A nanobody against a bacterial single-stranded DNA-binding protein

The target is single-stranded DNA-binding protein from Pseudomonadota: MQKNVFIGNLARAVAVTGTGDRAVARFTLIANEYAGKDKETGKTRERSVAIQFTAFRSKAEAIAKNAMRGDQLIVDYRVENNEYEKAGEIVYGYNFILEDFVFGAPGKEKREQFSRAG

The starting nanobody, numbered sequentially along its chain: EVQLVESGGGQVETGGSLRLSCQASGSISSQKAMAWFRQRPGKEREFVATIFIKSSATTYGSSVKGRFTISRDNAKSTVYLQMNSLKPEDTAVYYCYAGRGVSRSWGQGTQVTVSS

All structures and binding changes here are computed predictions, not laboratory measurements.

The first step is Y97L, in the binder's CDR3, where Tyr97 rests on target Val102 and hydrogen-bonds to the backbone of target Phe103. The swap leaves the predicted stability of the complex about unchanged. Leucine only grazes Phe103, while binder Phe37 picks up target Ile74. The tyrosine's hydrogen bond appears dispensable, and the starting design remains the current lead.

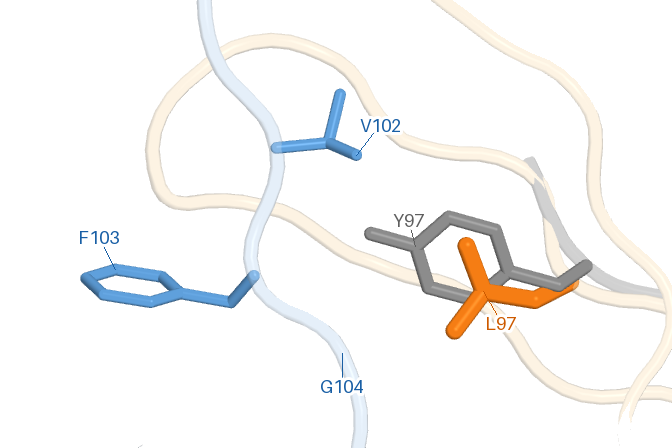
Y97L near target Val102, Phe103 and Gly104, with the old side chain gray, the new one orange and target residues blue. Throughout, dashed lines are the polar contacts of just the one model drawn; only those that persist from model to model count as bonds in the text.

Next comes S55G/R100K/R104E. Binder Ser55, in CDR2, hydrogen-bonds to target Asp76. In CDR3, Arg100 brushes target Val102, and Arg104 lies against target Phe103 while bonding to the backbone of target Gly104. Edited this way, the binder is expected to bind less strongly. Both hydrogen bonds vanish, and the new residues only skim the target: Gly55 at Lys3, Lys100 at Val102 and Glu104 at Phe103. The losses may add up, but no single swap can be blamed.

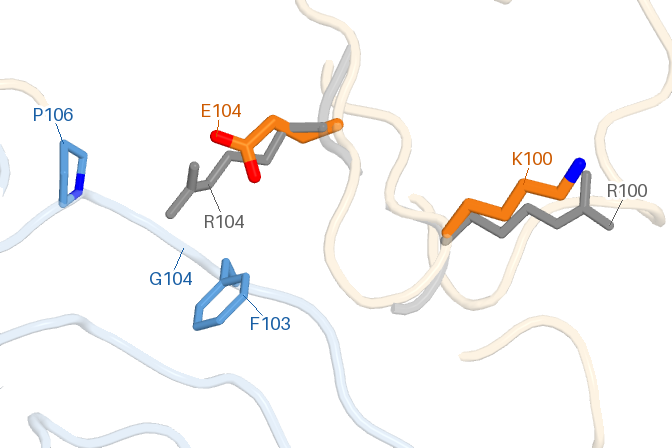
R104E and R100K, with target Phe103, Gly104 and Pro106.

R104Y changes just that arginine, with its contacts to target Phe103 and Gly104. In the prediction, this binder matches the current lead. Tyrosine keeps the Phe103 contact without the hydrogen bond, suggesting that the bond contributes little.

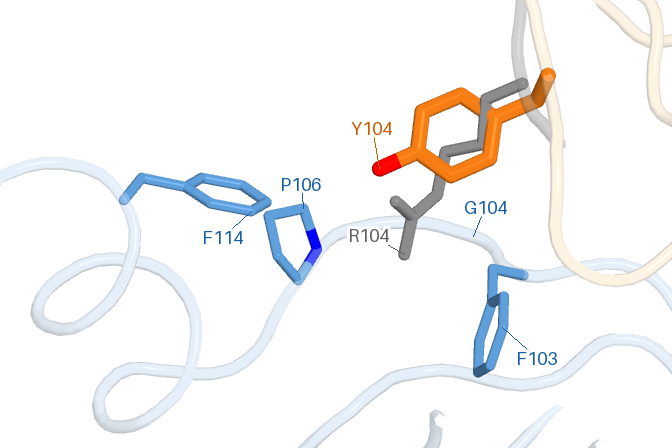
R104Y, with target Phe103, Gly104, Pro106 and Phe114.

R104K keeps the positive charge but removes the guanidinium group from the side chain that meets target Phe103 and Gly104. It seems not to matter for predicted binding. Lysine makes no persistent contact with the target, so even the packing here looks optional.

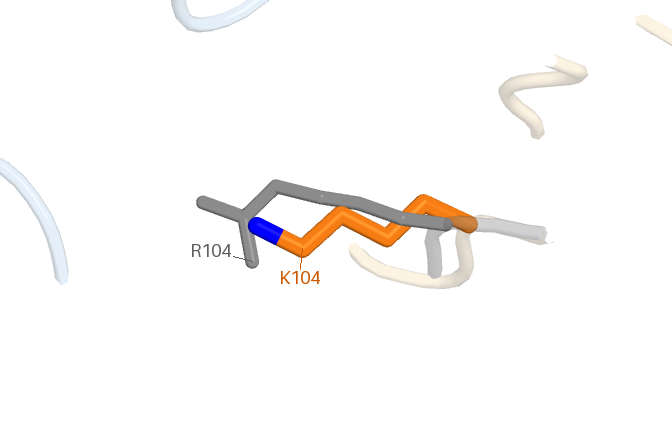
R104K, with the old binder laid onto the new pose and no target residue close enough to draw.

R104F puts a purely hydrophobic ring in place of the same arginine beside target Phe103. The modelled complex is about as stable as before. Phenylalanine leans on Phe103 as tyrosine did, again without evident benefit. The position seems tolerant, and the current lead keeps its arginine.

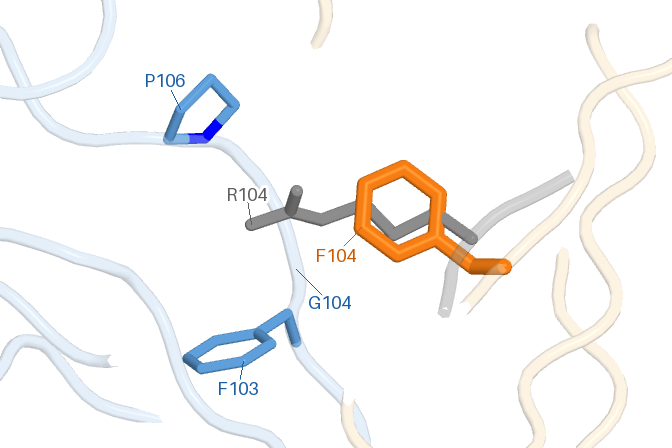
R104F, with target Phe103, Gly104 and Pro106.

The following step is F52R/G101W/V102F. Binder Phe52, in CDR2, covers target Val5, Ile74, Val75, Asp76, Asp100 and Phe101. In CDR3, Gly101 pairs backbone to backbone with target Phe103, and Val102 sits against target Asn66, Phe101 and Phe103. With these swaps, the binder is predicted to bind far less strongly, and no reliable pose emerges. Burying a charge on a largely greasy patch while enlarging two close-fitting residues could explain it, though the effects cannot be separated.

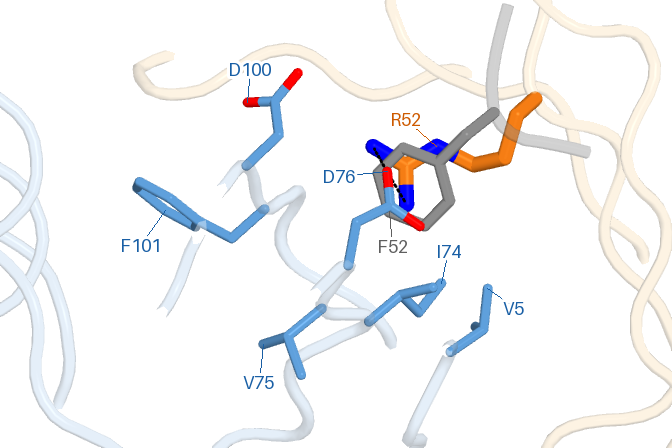
F52R, with target Val5, Ile74, Val75, Asp76, Asp100 and Phe101.

K32Q, in CDR1, replaces a lysine that lies against target Asp100 and forms a salt bridge with it. This binder is predicted to outbind the current lead, and takes its place. Glutamine stays against Asp100 without the bridge, and the pose shifts. Binder Phe37 and Phe52 gain target Val102, and Thr59 gains target Ile7. Meanwhile binder Ala33 loses target Val102, Tyr97 loses its hydrogen bond, and the binder's Val102 leaves target Phe101. Perhaps the salt bridge favored a poorer fit over the hydrophobic strands.

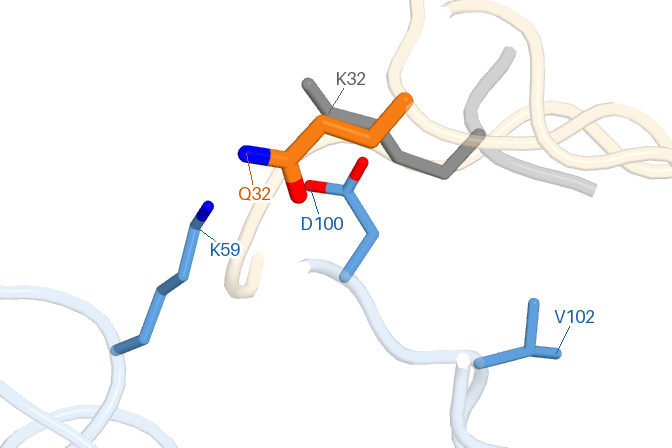
K32Q, with target Lys59, Asp100 and Val102.

On this background, G101W replaces a binder glycine that now only brushes target Phe101 and Phe103. The swap seems to hurt predicted binding. Tryptophan reaches target Ser58, Lys59 and Phe101, and binder Val102 regains target Phe103, so a contact tally does not explain the loss. The loop may need glycine's small size or backbone freedom.

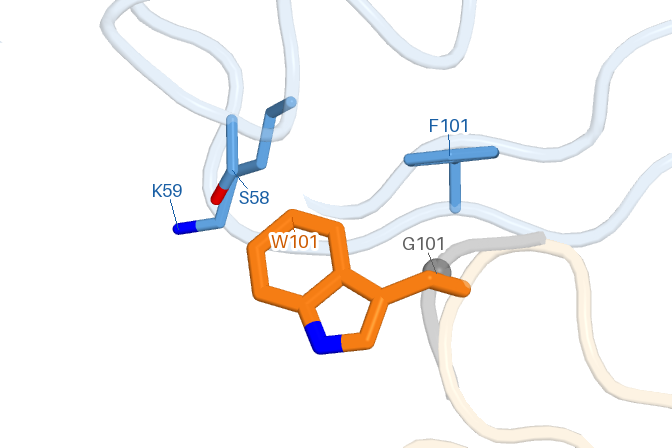
G101W, with target Ser58, Lys59 and Phe101.

T50V/F52H/V102A alters binder Thr50, lightly touching target Ile74 and Val102; Phe52, on its broad patch around target Val5 and Ile74; and Val102, now against target Ala62 and Asn66. The combination is computed to destabilize the complex severely, leaving no trustworthy pose. A more polar ring at 52 and a smaller side chain at 102 could both weaken hydrophobic packing, but neither is tested alone.

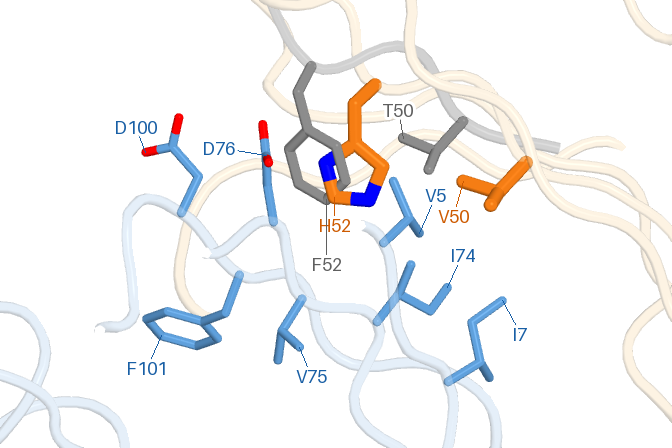
F52H and T50V, with target Val5, Ile7, Ile74, Val75, Asp76, Asp100 and Phe101.

T59M lengthens a CDR2 side chain resting on target Val5 and Ile7. So edited, the binder is expected to bind about as strongly. Methionine keeps both contacts and adds target Phe6 and Ile74. There is apparently room here but little to gain from filling it, and threonine stays.

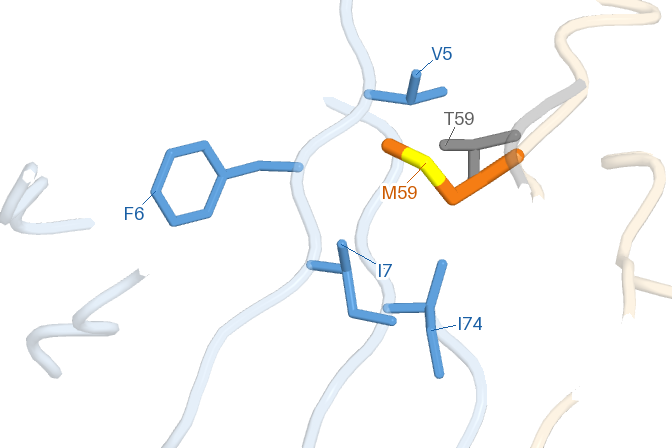
T59M, with target Val5, Phe6, Ile7 and Ile74.

F52G/T59V/G101A removes the binder's ring from the Val5 and Ile74 patch, changes the threonine beside target Val5 and Ile7, and adds a methyl group near target Phe101 and Phe103. This variant falls far below the current lead in predicted binding and finds no dependable pose. The hole left at 52 is a plausible cause, although the other swaps may contribute.

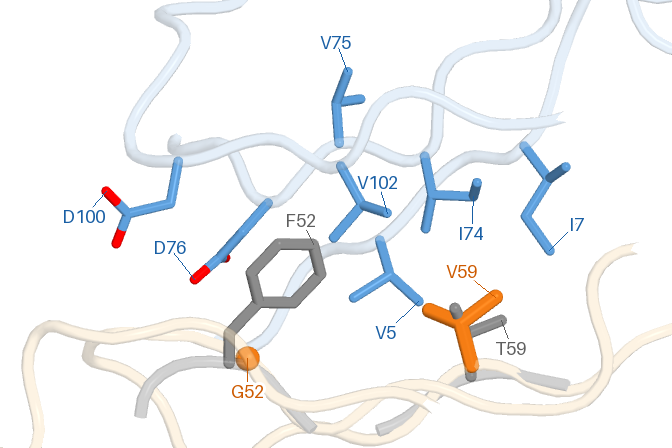
F52G and T59V, with the variant laid onto the earlier design's pose beside target Val5, Ile7, Ile74, Val75, Asp76, Asp100 and Val102.

F52Y adds just a hydroxyl to the binder ring spanning target Val5, Ile74 through Asp76, and Asp100 through Val102. It seems to hurt predicted binding badly. Tyrosine retains Val5, Ile74 and Asp76 and hydrogen-bonds to the Ile74 backbone, but the pose moves. Binder Phe47 loses target Ile74, Ser55 loses its bond to Asp76, and Phe37 trades target Val102 for Ala105. The site probably cannot house the extra polar group without displacing the binder.

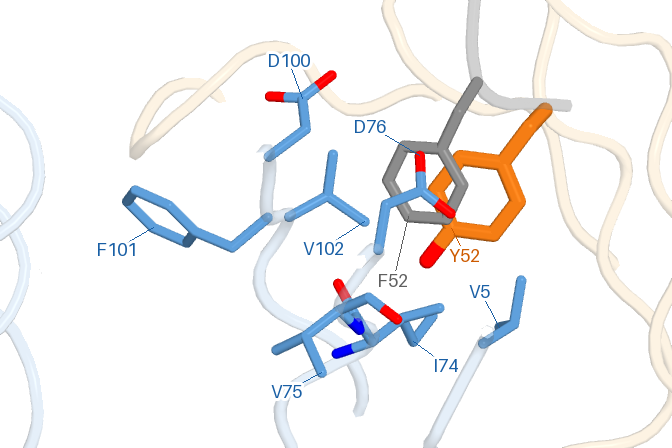
F52Y, with target Val5, Ile74, Val75, Asp76, Asp100, Phe101 and Val102.

A33L/F52R/V102F enlarges binder Ala33, which grazes target Val102, replaces Phe52 on its patch, and enlarges the binder valine beside target Ala62 and Asn66. The predicted complex is greatly destabilized, with no convincing pose. F52R and V102F also appeared together in an earlier collapse, which casts suspicion on the pair without distinguishing between them.

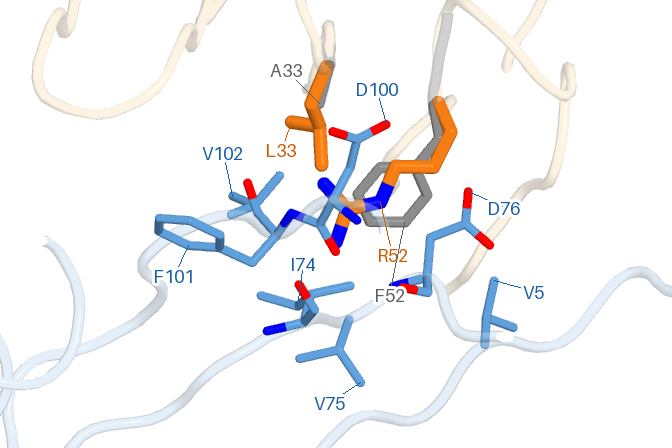
F52R and A33L, with the variant laid onto the earlier design's pose beside target Val5, Ile74, Val75, Asp76, Asp100, Phe101 and Val102.

F52L puts a smaller aliphatic side chain where the binder's ring spreads from target Val5 across to Val102. With this swap, the binder is predicted to bind more strongly, and it becomes the current lead. Leucine touches only Val5 and Asp76, and the pose shifts again. Binder Gln32 now hydrogen-bonds to target Asp100, Ala33 recovers target Val102, and Phe37 moves from Val102 to Ala105. The Ser55 bond to Asp76 and the Thr59 contact with Ile7 disappear. Position 52 apparently needs hydrophobic character more than a ring, and a compact residue may let CDR1 settle closer.

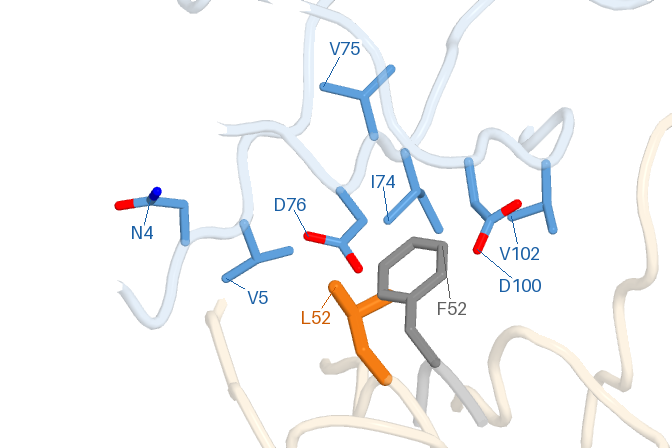
F52L, with target Asn4, Val5, Ile74, Val75, Asp76, Asp100 and Val102.

Y97F/V102I/R104N reworks CDR3. In the current lead, Tyr97 contacts target Val102 and Phe103, bonding to the latter's backbone, and binder Val102 meets target Asn66, Phe101 and Phe103. Arg104 has its familiar Phe103 and Gly104 contacts but sits near the like charge of target Lys110. The variant outbinds the current lead in the prediction, and all three swaps are kept. Phe97 lies on target Val102 and Gly104, Ile102 keeps the valine's partners, and Asn104 and Gly101 both hydrogen-bond to the Phe103 backbone. Binder Trp106 gains target Ala105, Phe37 leaves Gly104 and Ala105 for Gln72, and Glu44 loses its packing against target Arg111. Better backbone pairing and relief of charge repulsion are plausible reasons, but the credit belongs to the set.

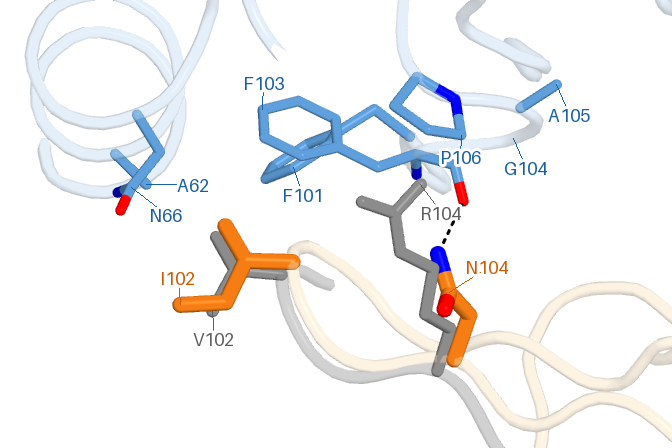
V102I and R104N, with target Ala62, Asn66, Phe101, Phe103, Gly104, Ala105 and Pro106.

S56G trims a CDR2 serine that just reaches target Lys3. It seems to make little difference to predicted binding. Glycine grazes Lys3 too, and binder Trp106 loses target Ala105. The position looks peripheral, and serine stays.

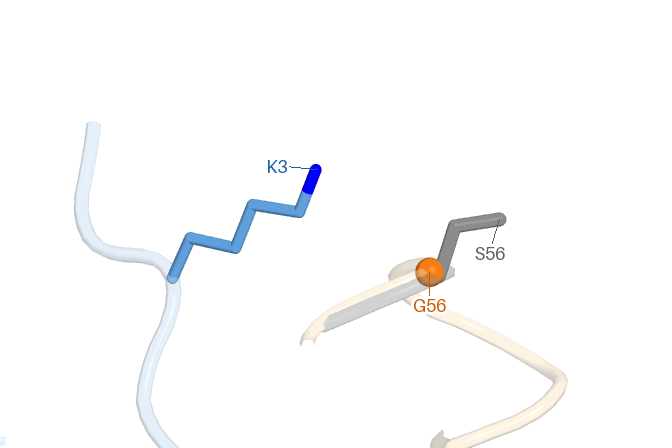
S56G, with target Lys3.

The best design overall carries K32Q/F52L/Y97F/V102I/R104N and is predicted to bind far better than the start, with a confidently modelled interface.

Its sequence is: EVQLVESGGGQVETGGSLRLSCQASGSISSQQAMAWFRQRPGKEREFVATILIKSSATTYGSSVKGRFTISRDNAKSTVYLQMNSLKPEDTAVYYCFAGRGISNSWGQGTQVTVSS

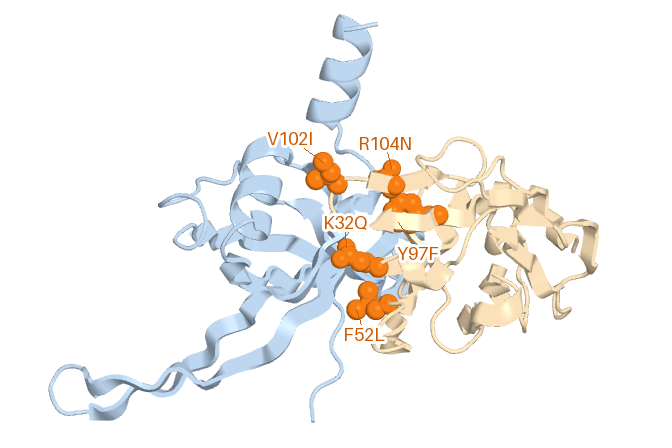
The whole final complex, target pale blue and binder pale orange, with side chains that differ from the start as orange spheres.

The predictions favor a binder that covers the target's hydrophobic strands at Val5, Ile7, Ile74 and Val102 and pairs with the backbone at Phe101 and Phe103. Binder position 52 is especially sensitive: leucine does best, phenylalanine serves, and tyrosine fares badly, as does every combination containing arginine, histidine or glycine there. Position 32 prefers neutral glutamine to lysine opposite target Asp100. In CDR3, the favored arrangement is Phe97 over target Val102, glycine at 101, a medium-sized branched hydrophobe at 102 against target Asn66, Phe101 and Phe103, and a backbone-bonding Asn104, although 97 and 104 tolerate other residues. Ala33, Phe47 and Thr50 complete the hydrophobic cover, and Glu44 forms a salt bridge with target Arg111. The predictions argue against bulk at 101, polar groups at 52, and adding contacts for their own sake.